# Mutating a nanobody against a bacterial ABM domain-containing protein

The target is a bacterial ABM domain-containing protein: MATVLFVVKASITPDQEAAFNRWYDTEHCPELLQFKGALSARRYKAIMGEDRYQYMAVYEFESEETFQRFLTSEHLATLKKKYDAAFGRVSERARSAYVQVFP

The starting nanobody, numbered sequentially along its chain, is: QVQLQESGGGLVQPGGSLRLSCAASGFIFSITNMYWVRQAPEKGLEWVSTITVVGDRTYYKDSVKGRFTVSRDNAKNTLYLQMNSLKPEDAAQYYCAALVLTRNDFDIYRGQGTQVTVSS

Predicted complex (target, then binder):
Amino acid sequence: MATVLFVVKASITPDQEAAFNRWYDTEHCPELLQFKGALSARRYKAIMGEDRYQYMAVYEFESEETFQRFLTSEHLATLKKKYDAAFGRVSERARSAYVQVFP
Amino acid sequence: QVQLQESGGGLVQPGGSLRLSCAASGFIFSITNMYWVRQAPEKGLEWVSTITVVGDRTYYKDSVKGRFTVSRDNAKNTLYLQMNSLKPEDAAQYYCAALVLTRNDFDIYRGQGTQVTVSS
């Protein structure tokens, strides 16, 4: 069954970067993974190309149906609220999603 | 301002039908993914259906597949849910929701809901 990638790119002010990464890695990603049907969470740092975002979080969901359920869930609402409270004023985000078309 | 107003709820017998409507304003409806969610008393919010803009795809919770049909009329800024073969477990407050994109983010907006009651 085709999976879905939920992609969250972020930029963060230099003075908050260490705290942002620590929080993201130890709290935010693990909390998202508690949603049933979230298969993985991985974070990447930009190393090449022209992208104004330094970091990318990639979450894989088992199906389009699961992802649609996630989008309307209290779980996502809570995650967004926590992010905004902790880093909303010192970061920028871009969110998008992709359905698997290969294999 | 984003506004969503649901209507069409009511009391039906098991096996009956209802058609819910959601009038939308304050955002560009034709490029916005729309959702139906529901909540029974003392229960959590439950996703029911999605209709997207891309490819005009529809998705349904398994328990309503084949009984419910989501549709939209972009000229009227209106979302619909046709509910057939209603069961007691379908009784809930039904909410229309919109995933409104901002520059780099999104927000979910919900209306006040419309009550669906299925009595035996």
């Amino acid at each position: 069954m085709a999976t879905v990638l939920f992609v969250v790119k972020a930029s963060i002010t230099p003075d908050q970067e260490a705290a942002f990464n620590r929080w993201y890695d130890t709290e935010h990603c693990p909390e998202l993974l508690q949603f049933k049907g979230a298969l993985s969470a991985r974070r990447y740092k930009a190393i090449m190309g022209e992208d104004r975002y330094q970091y990318m979080a990639v979450y894989e969901f088992e199906s389009e149906e699961t992802f649609q359920r996630f989008l309307t869930s209290e779980h996502l609402a809570t995650l967004k609220k926590k992010y905004d409270a902790a880093f909303g004023r010192v970061s920028e985000r871009a969110r998008s999603a992709y359905v698997q078309v290969f294999p | 301002q984003v506004q969503l107003q649901e209507s069409g709820g009511g009391l039906v017998q098991p096996g009956g039908s209802l058609r819910l409507s959601c009038a939308a304003s304050g955002f560009i409806f034709s490029i916005t993914n729309m959702y139906w969610v529901r909540q029974a008393p003392e229960k959590g919010l439950e996703w029911v259906s999605t209709i997207t803009v891309v490819g005009d795809r529809t998705y349904y919770k398994d328990s309503v597949k084949g009984r419910f049909t989501v549709s939209r009329d972009n000229a009227k800024n209106t979302l619909y849910l046709q509910m057939n073969s209603l069961k007691p477990e379908d009784a809930a407050q039904y909410y229309c929701a919109a995933l409104v994109l901002t520059r780099n983010d999104f927000d979910i907006y919900r209306g006040q809901g419309t009550q669906v009651t299925v009595s035996s």

All structures and binding outcomes described here are computed predictions, and none comes from an assay.

## T50I

T50I, in CDR2, is predicted to weaken binding relative to the template, meaning the best design so far and here the starting nanobody. The binder's T50 lies against target Q68 and forms a hydrogen bond with it. Isoleucine keeps the branched shape but is larger and lacks the hydroxyl. The candidate has no reliable docked structure, so the effects of added bulk and lost polarity cannot be separated.

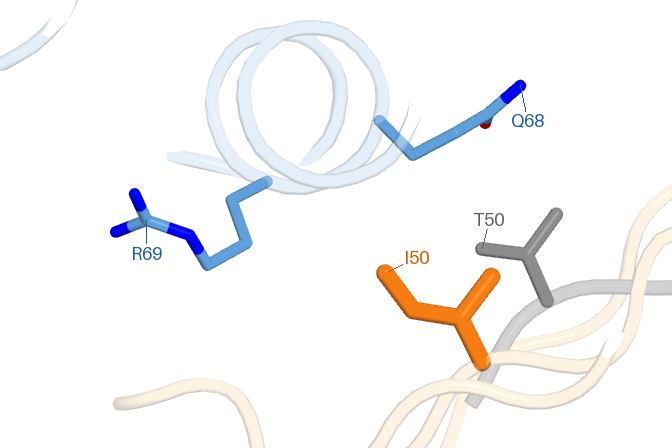
T50I near target Q68 and R69, with the old side chain gray, the new one orange and target residues blue. Only one of the repeated predictions is pictured each time, with dashes for its possible hydrogen bonds; the discussion ignores those that don't recur across predictions.

## N104L and F106V

Together, the CDR3 mutations N104L and F106V are predicted to weaken binding greatly. In the template, N104 hydrogen-bonds to target Y53, rests against A94 and makes a backbone-to-backbone hydrogen bond with R95. The binder's F106 sits among target F6, L71, L76, K80 and R95, and also has a backbone hydrogen bond to K80. Valine is probably too short to fill this site, although the modelled complex is uncertain and either mutation could be responsible.

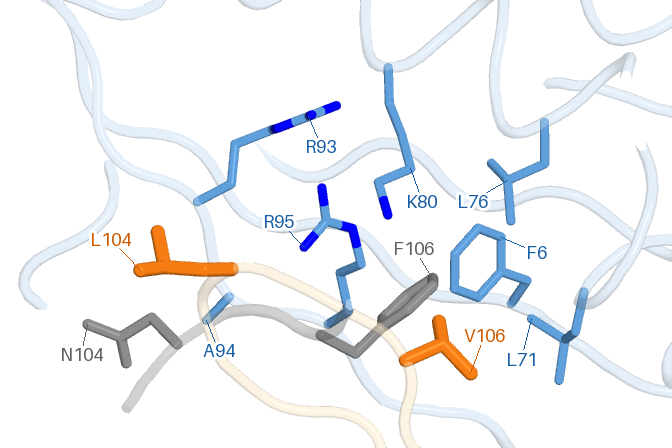
F106V and N104L with target F6, L71, L76, K80 and R93 to R95.

## G55N and V100L

The candidate carrying G55N and V100L leaves predicted binding essentially unchanged and is not kept. Neither position, in CDR2 and CDR3 respectively, touches the target consistently before or after mutation. A backbone hydrogen bond appears between the binder's framework residue L45 and target E74, without evident benefit.

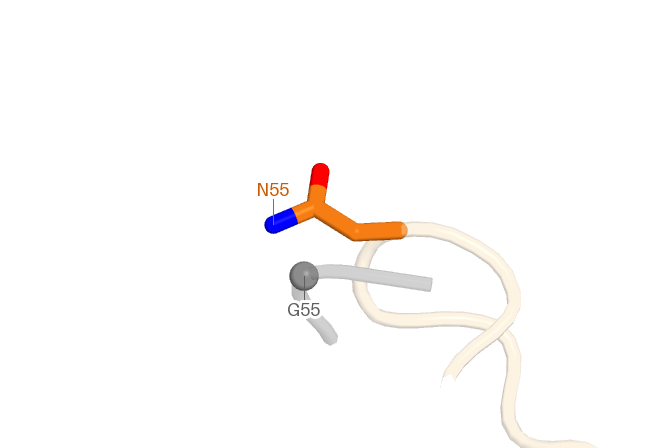
G55N, with no target residue near enough to be drawn.

## N104Q and F106Q

Placing glutamine at two CDR3 positions, N104Q and F106Q, is predicted to weaken binding severely. N104Q lengthens the amide side chain beside the target strand containing A94 and R95, while F106Q replaces an aromatic ring with a flexible polar group. An amide is plausibly a poor partner for target F6, L71 and L76, but the candidate cannot be placed on the target with confidence.

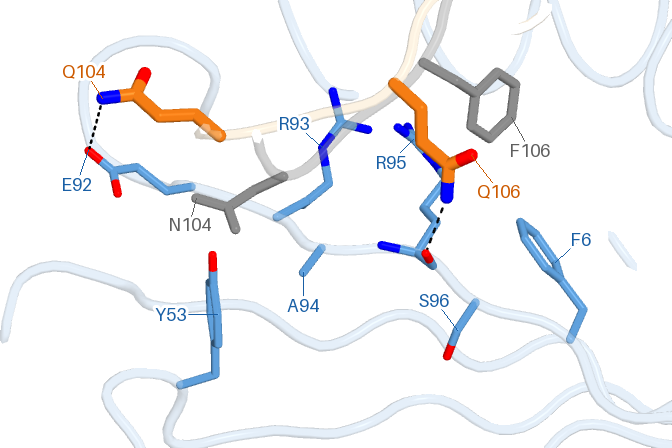
F106Q and N104Q with target F6, Y53 and E92 to S96.

## I108M

I108M, in CDR3, is predicted to strengthen binding, and this candidate becomes the template. Isoleucine only grazes target L71, whereas methionine lies against both L71 and T72 on a target helix. Its longer, unbranched side chain appears to reach a surface that isoleucine cannot. The binder's L99 loses its close contact with target L71, but the exchange is favorable overall.

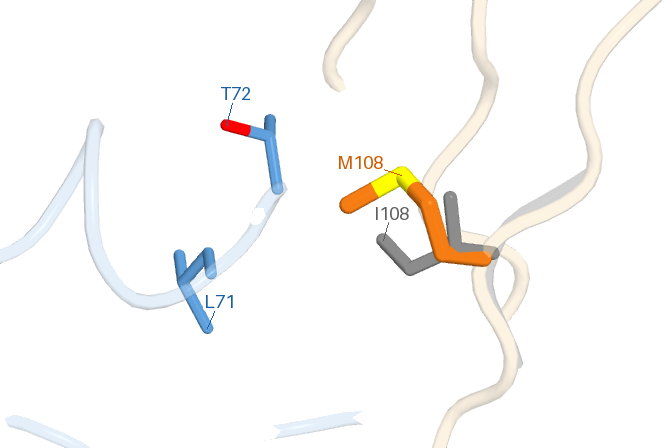
I108M beside target L71 and T72.

## Y35N and M108I

Binding is predicted to weaken sharply when Y35N is combined with the reversion M108I. The template's Y35, in CDR1, hydrogen-bonds to target Q68 and leans on T72. Asparagine can also form hydrogen bonds, but is probably too short to do both jobs. The reversion additionally removes the methionine just gained, and no dependable complex emerges to show what each change costs.

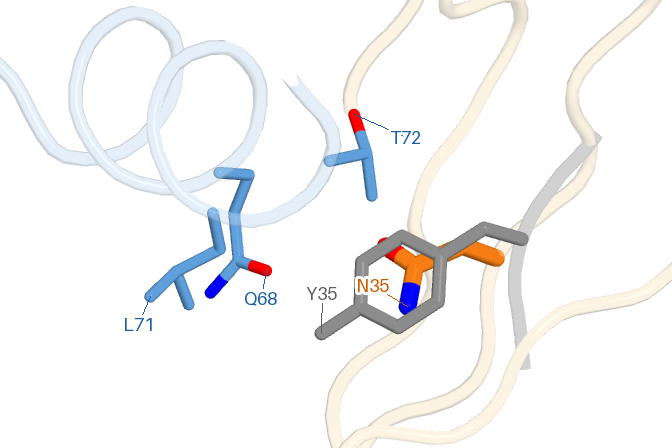
Y35N with target Q68, L71 and T72.

## T52I

On its own, T52I makes no appreciable difference to predicted binding, so the template stays. This CDR2 threonine has no consistent target contact, and isoleucine merely brushes target E64 and Q68. Nearby, the binder's Y35 gains packing against Q68 while its T50 loses the hydrogen bond to that residue. These small changes may offset one another.

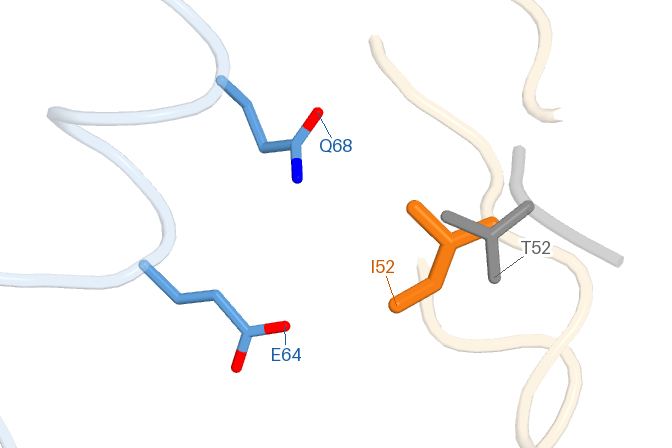
T52I near target E64 and Q68.

## N104G and D105E

N104G with D105E is predicted to weaken binding substantially. In the current template, N104 only skims target R93 and A94, and glycine stays similarly peripheral. The binder's D105 both packs against target R95 and forms a salt bridge with it. The longer glutamate bridges to R93 as well as R95, but gives up the packing. The extra charge pair is evidently not enough, perhaps because glycine and glutamate both add flexibility where a defined shape is needed.

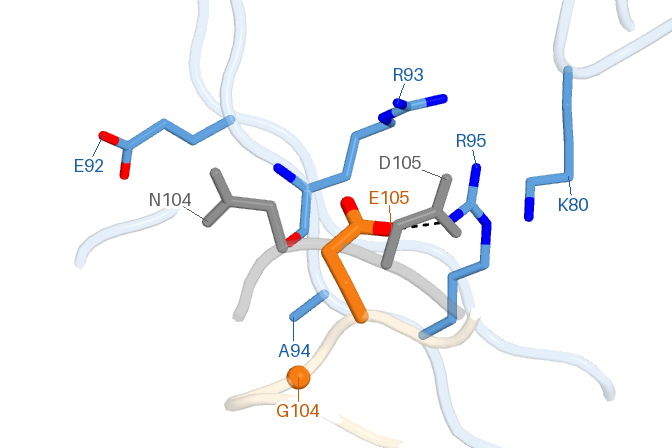
D105E and N104G with target K80 and E92 to R95.

## Y35M and F106W

A large loss of predicted binding strength follows from Y35M and F106W. Methionine at binder position 35 preserves the contact with target T72 but not the hydrogen bond to Q68. Tryptophan at 106 loses phenylalanine's contacts with target F6, L71 and L76 and only grazes K80, R95 and S96, suggesting that the larger ring does not fit the same site. The binder's Y59 also stops packing against Q68, so both the helical and the CDR3-facing contacts are disturbed.

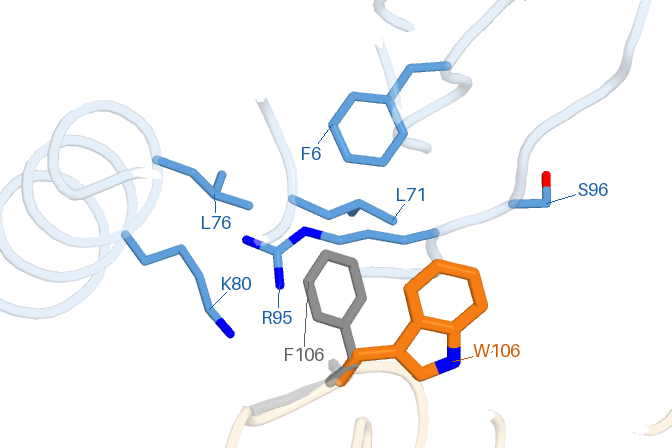
F106W with target F6, L71, L76, K80, R95 and S96.

## T50K and D107P

The pair T50K and D107P is predicted to weaken binding markedly. Lysine puts a long, charged side chain where the binder's small T50 meets target Q68. Proline removes the carboxylate through which the binder's D107 pairs with target K80, and it restricts the CDR3 backbone. Either could be disruptive, and without a trustworthy docked structure the cause remains open.

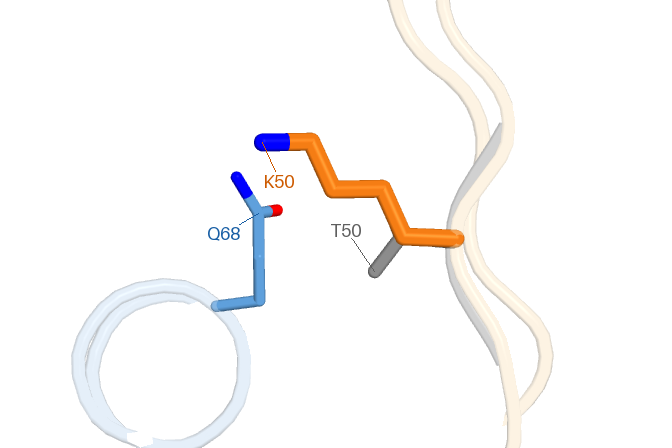
T50K beside target Q68, with the candidate laid onto the template's pose.

## N104Q and F106W

Combining N104Q with F106W is predicted to weaken binding. The new glutamine reaches target R52, packing and hydrogen-bonding there, and the binder's D105 gains a salt bridge to target R93. Tryptophan retains contact with target L76 and R95 but loses F6 and L71, and its backbone hydrogen bond moves from K80 to R95. The binder also loses the Y35 hydrogen bond to Q68 and the M108 contact with T72. The new polar contacts seem not to repay the loosened hold on the helix.

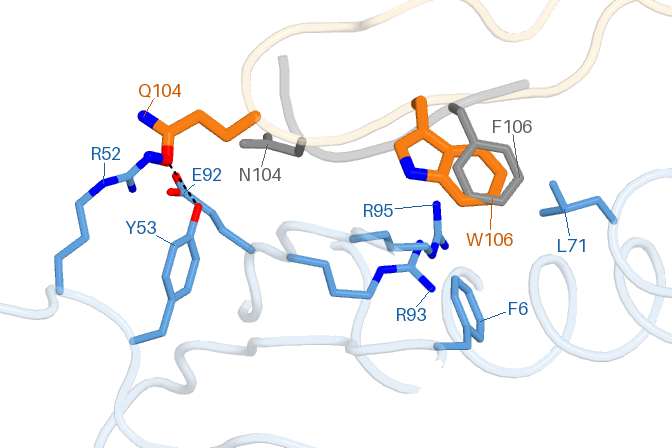
F106W and N104Q with target F6, R52, Y53, L71, R93 and R95.

## T52I and Y59F

T52I together with Y59F is predicted to strengthen binding, and both mutations enter the template. The binder's Y59 lies against target E64 and Q68 and hydrogen-bonds to E64. Phenylalanine gives up that bond but extends its packing to E65, while I52 again touches the target only lightly. Around target Q68, the binder's Y35 gains packing, W47 loses it and T50 loses its hydrogen bond. Because T52I alone is neutral, the gain probably comes from Y59F, though it may depend on having I52 alongside.

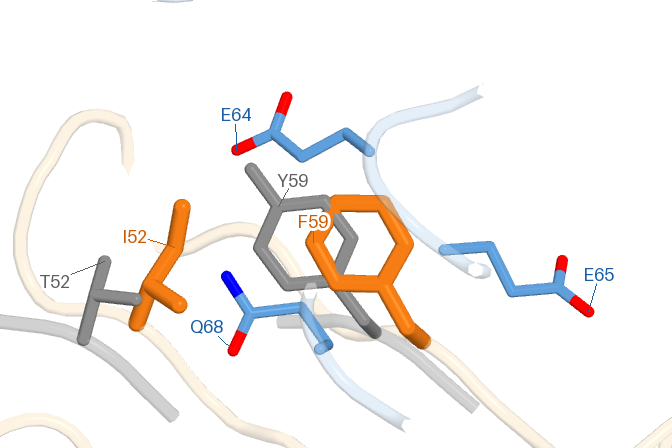
Y59F and T52I with target E64, E65 and Q68.

## Y35F and L99W

With Y35F and L99W, binding is predicted to weaken greatly. Phenylalanine lacks the hydroxyl that lets the binder's Y35 hydrogen-bond to target Q68, and tryptophan adds considerable bulk where its L99 just reaches target L71. The candidate does not settle into a credible complex. A lost hydrogen bond and crowding are both reasonable explanations, and this pair cannot distinguish them.

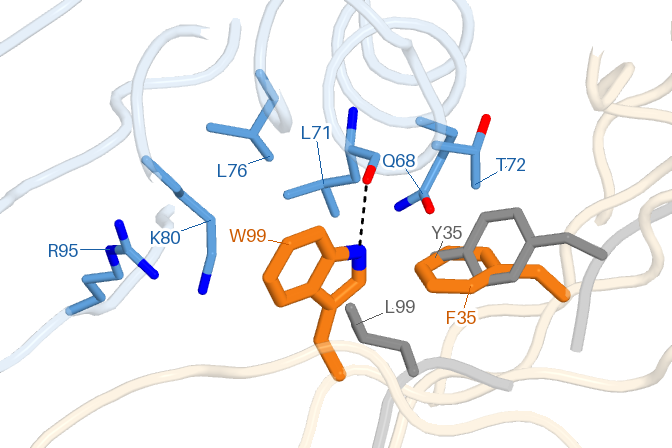
Y35F and L99W with target Q68, L71, T72, L76, K80 and R95.

## L99I and F106M

L99I and F106M are predicted to weaken binding by a wide margin. Isoleucine makes closer contact with target L71. Methionine keeps target L71, L76 and R95, but loses F6 and the backbone hydrogen bond to K80. The binder's N104 also loses its contact with A94 and its backbone bond to R95, while packing against target Q68 passes from Y35 to W47. Hydrophobicity alone may be insufficient at position 106, where a rigid ring could help hold the loop against the target strand.

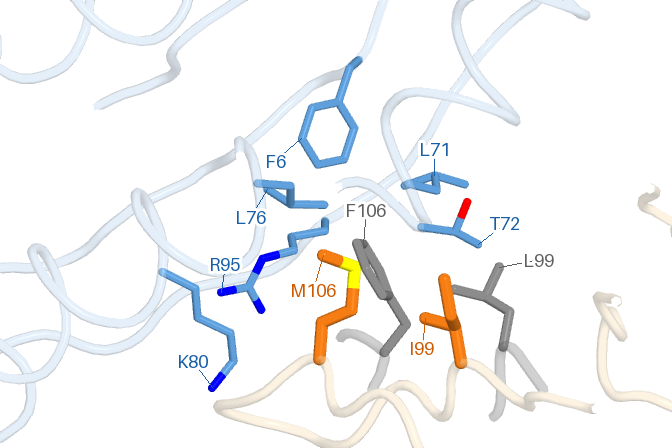
F106M and L99I with target F6, L71, T72, L76, K80 and R95.

## L99F and N104E

Much weaker binding is predicted for L99F with N104E. The template's N104 rests against target A94 and pairs its backbone with R95, an arrangement that a longer, charged glutamate might upset. Phenylalanine at binder position 99 might crowd the region around target L71. Both ideas are tentative because the candidate's placement is unreliable.

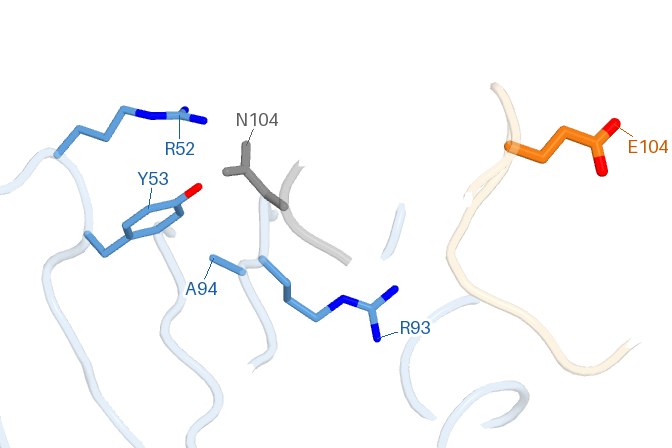
N104E near target R52, Y53, R93 and A94, with the candidate laid onto the template's pose.

## F29S and D56G

F29S in CDR1 and D56G in CDR2 are predicted to strengthen binding, and the template takes on both. Neither position contacts the target consistently before or after mutation, and the only contact change is that the binder's Y35 no longer packs against target Q68. The contacts do not explain the gain. An indirect effect on loop shape is possible, but cannot be assigned to either mutation.

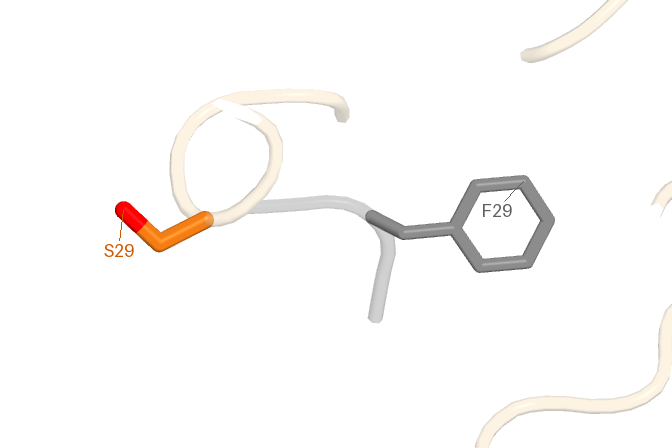
F29S, with the previous binder laid onto the new pose and no target residue near enough to be drawn.

## F106E and M108Y

The candidate with F106E and M108Y is predicted to weaken binding severely and is not kept. Glutamate forms salt bridges with target K80 and R95 but abandons F6, L71 and L76. Tyrosine keeps target T72 but loses L71. The binder's N104 also loses its hold on A94 and R95, and D105 no longer packs against R95. Matching the charges around this site apparently cannot replace covering its hydrophobic residues.

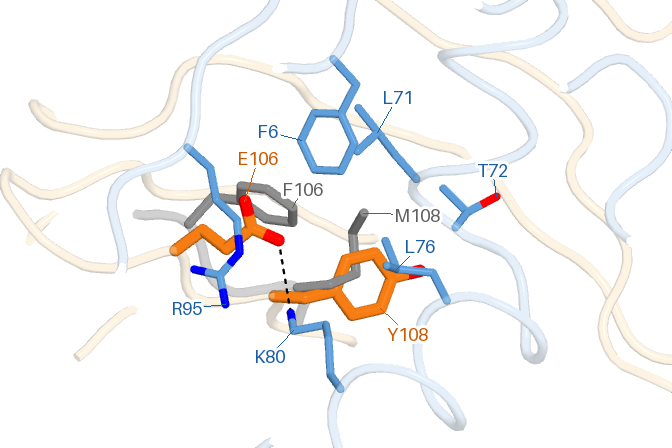
F106E and M108Y with target F6, L71, T72, L76, K80 and R95.

## The resulting design

The best design carries F29S, T52I, D56G, Y59F and I108M. It is predicted to bind far more strongly than the starting nanobody, and its interface is modelled with confidence.

Its sequence is: QVQLQESGGGLVQPGGSLRLSCAASGFISSITNMYWVRQAPEKGLEWVSTIIVVGGRTFYKDSVKGRFTVSRDNAKNTLYLQMNSLKPEDAAQYYCAALVLTRNDFDMYRGQGTQVTVSS

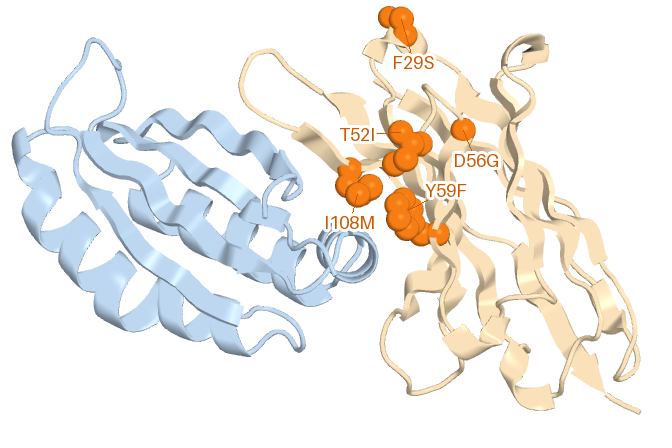
The whole complex, with the target pale blue, the binder pale orange and side chains that differ from the start as orange spheres.

## What this target wants from a binder

In CDR3, the predictions favor phenylalanine at 106, set among target F6, L71, L76 and R95. Every candidate that replaces it fares worse, whether the substitute is smaller, larger, polar or charged, although each also carries a second mutation. The same caveat applies to retaining N104, which pairs with the backbone of target R95, and D105, which forms a salt bridge with its side chain. The clearest isolated gain is methionine at 108, whose flexible hydrophobic chain reaches target L71 and T72.

Along the target's helical surface from E64 to T72, the favored binder has tyrosine at 35 to hydrogen-bond with Q68, a small threonine at 50, and phenylalanine at 59 in the company of I52. Its framework residues V37, L45 and W47 supply further packing, while its R57 and K65 pair with target E64 and E65, respectively. The binder's S29 and G56 are favored as a pair despite making no steady contact.

The predictions argue against larger side chains at binder position 50 and, less directly, against aromatic residues at 99 or replacing Y35. Above all, they disfavor gaining salt bridges or hydrogen bonds at the expense of close packing by CDR3.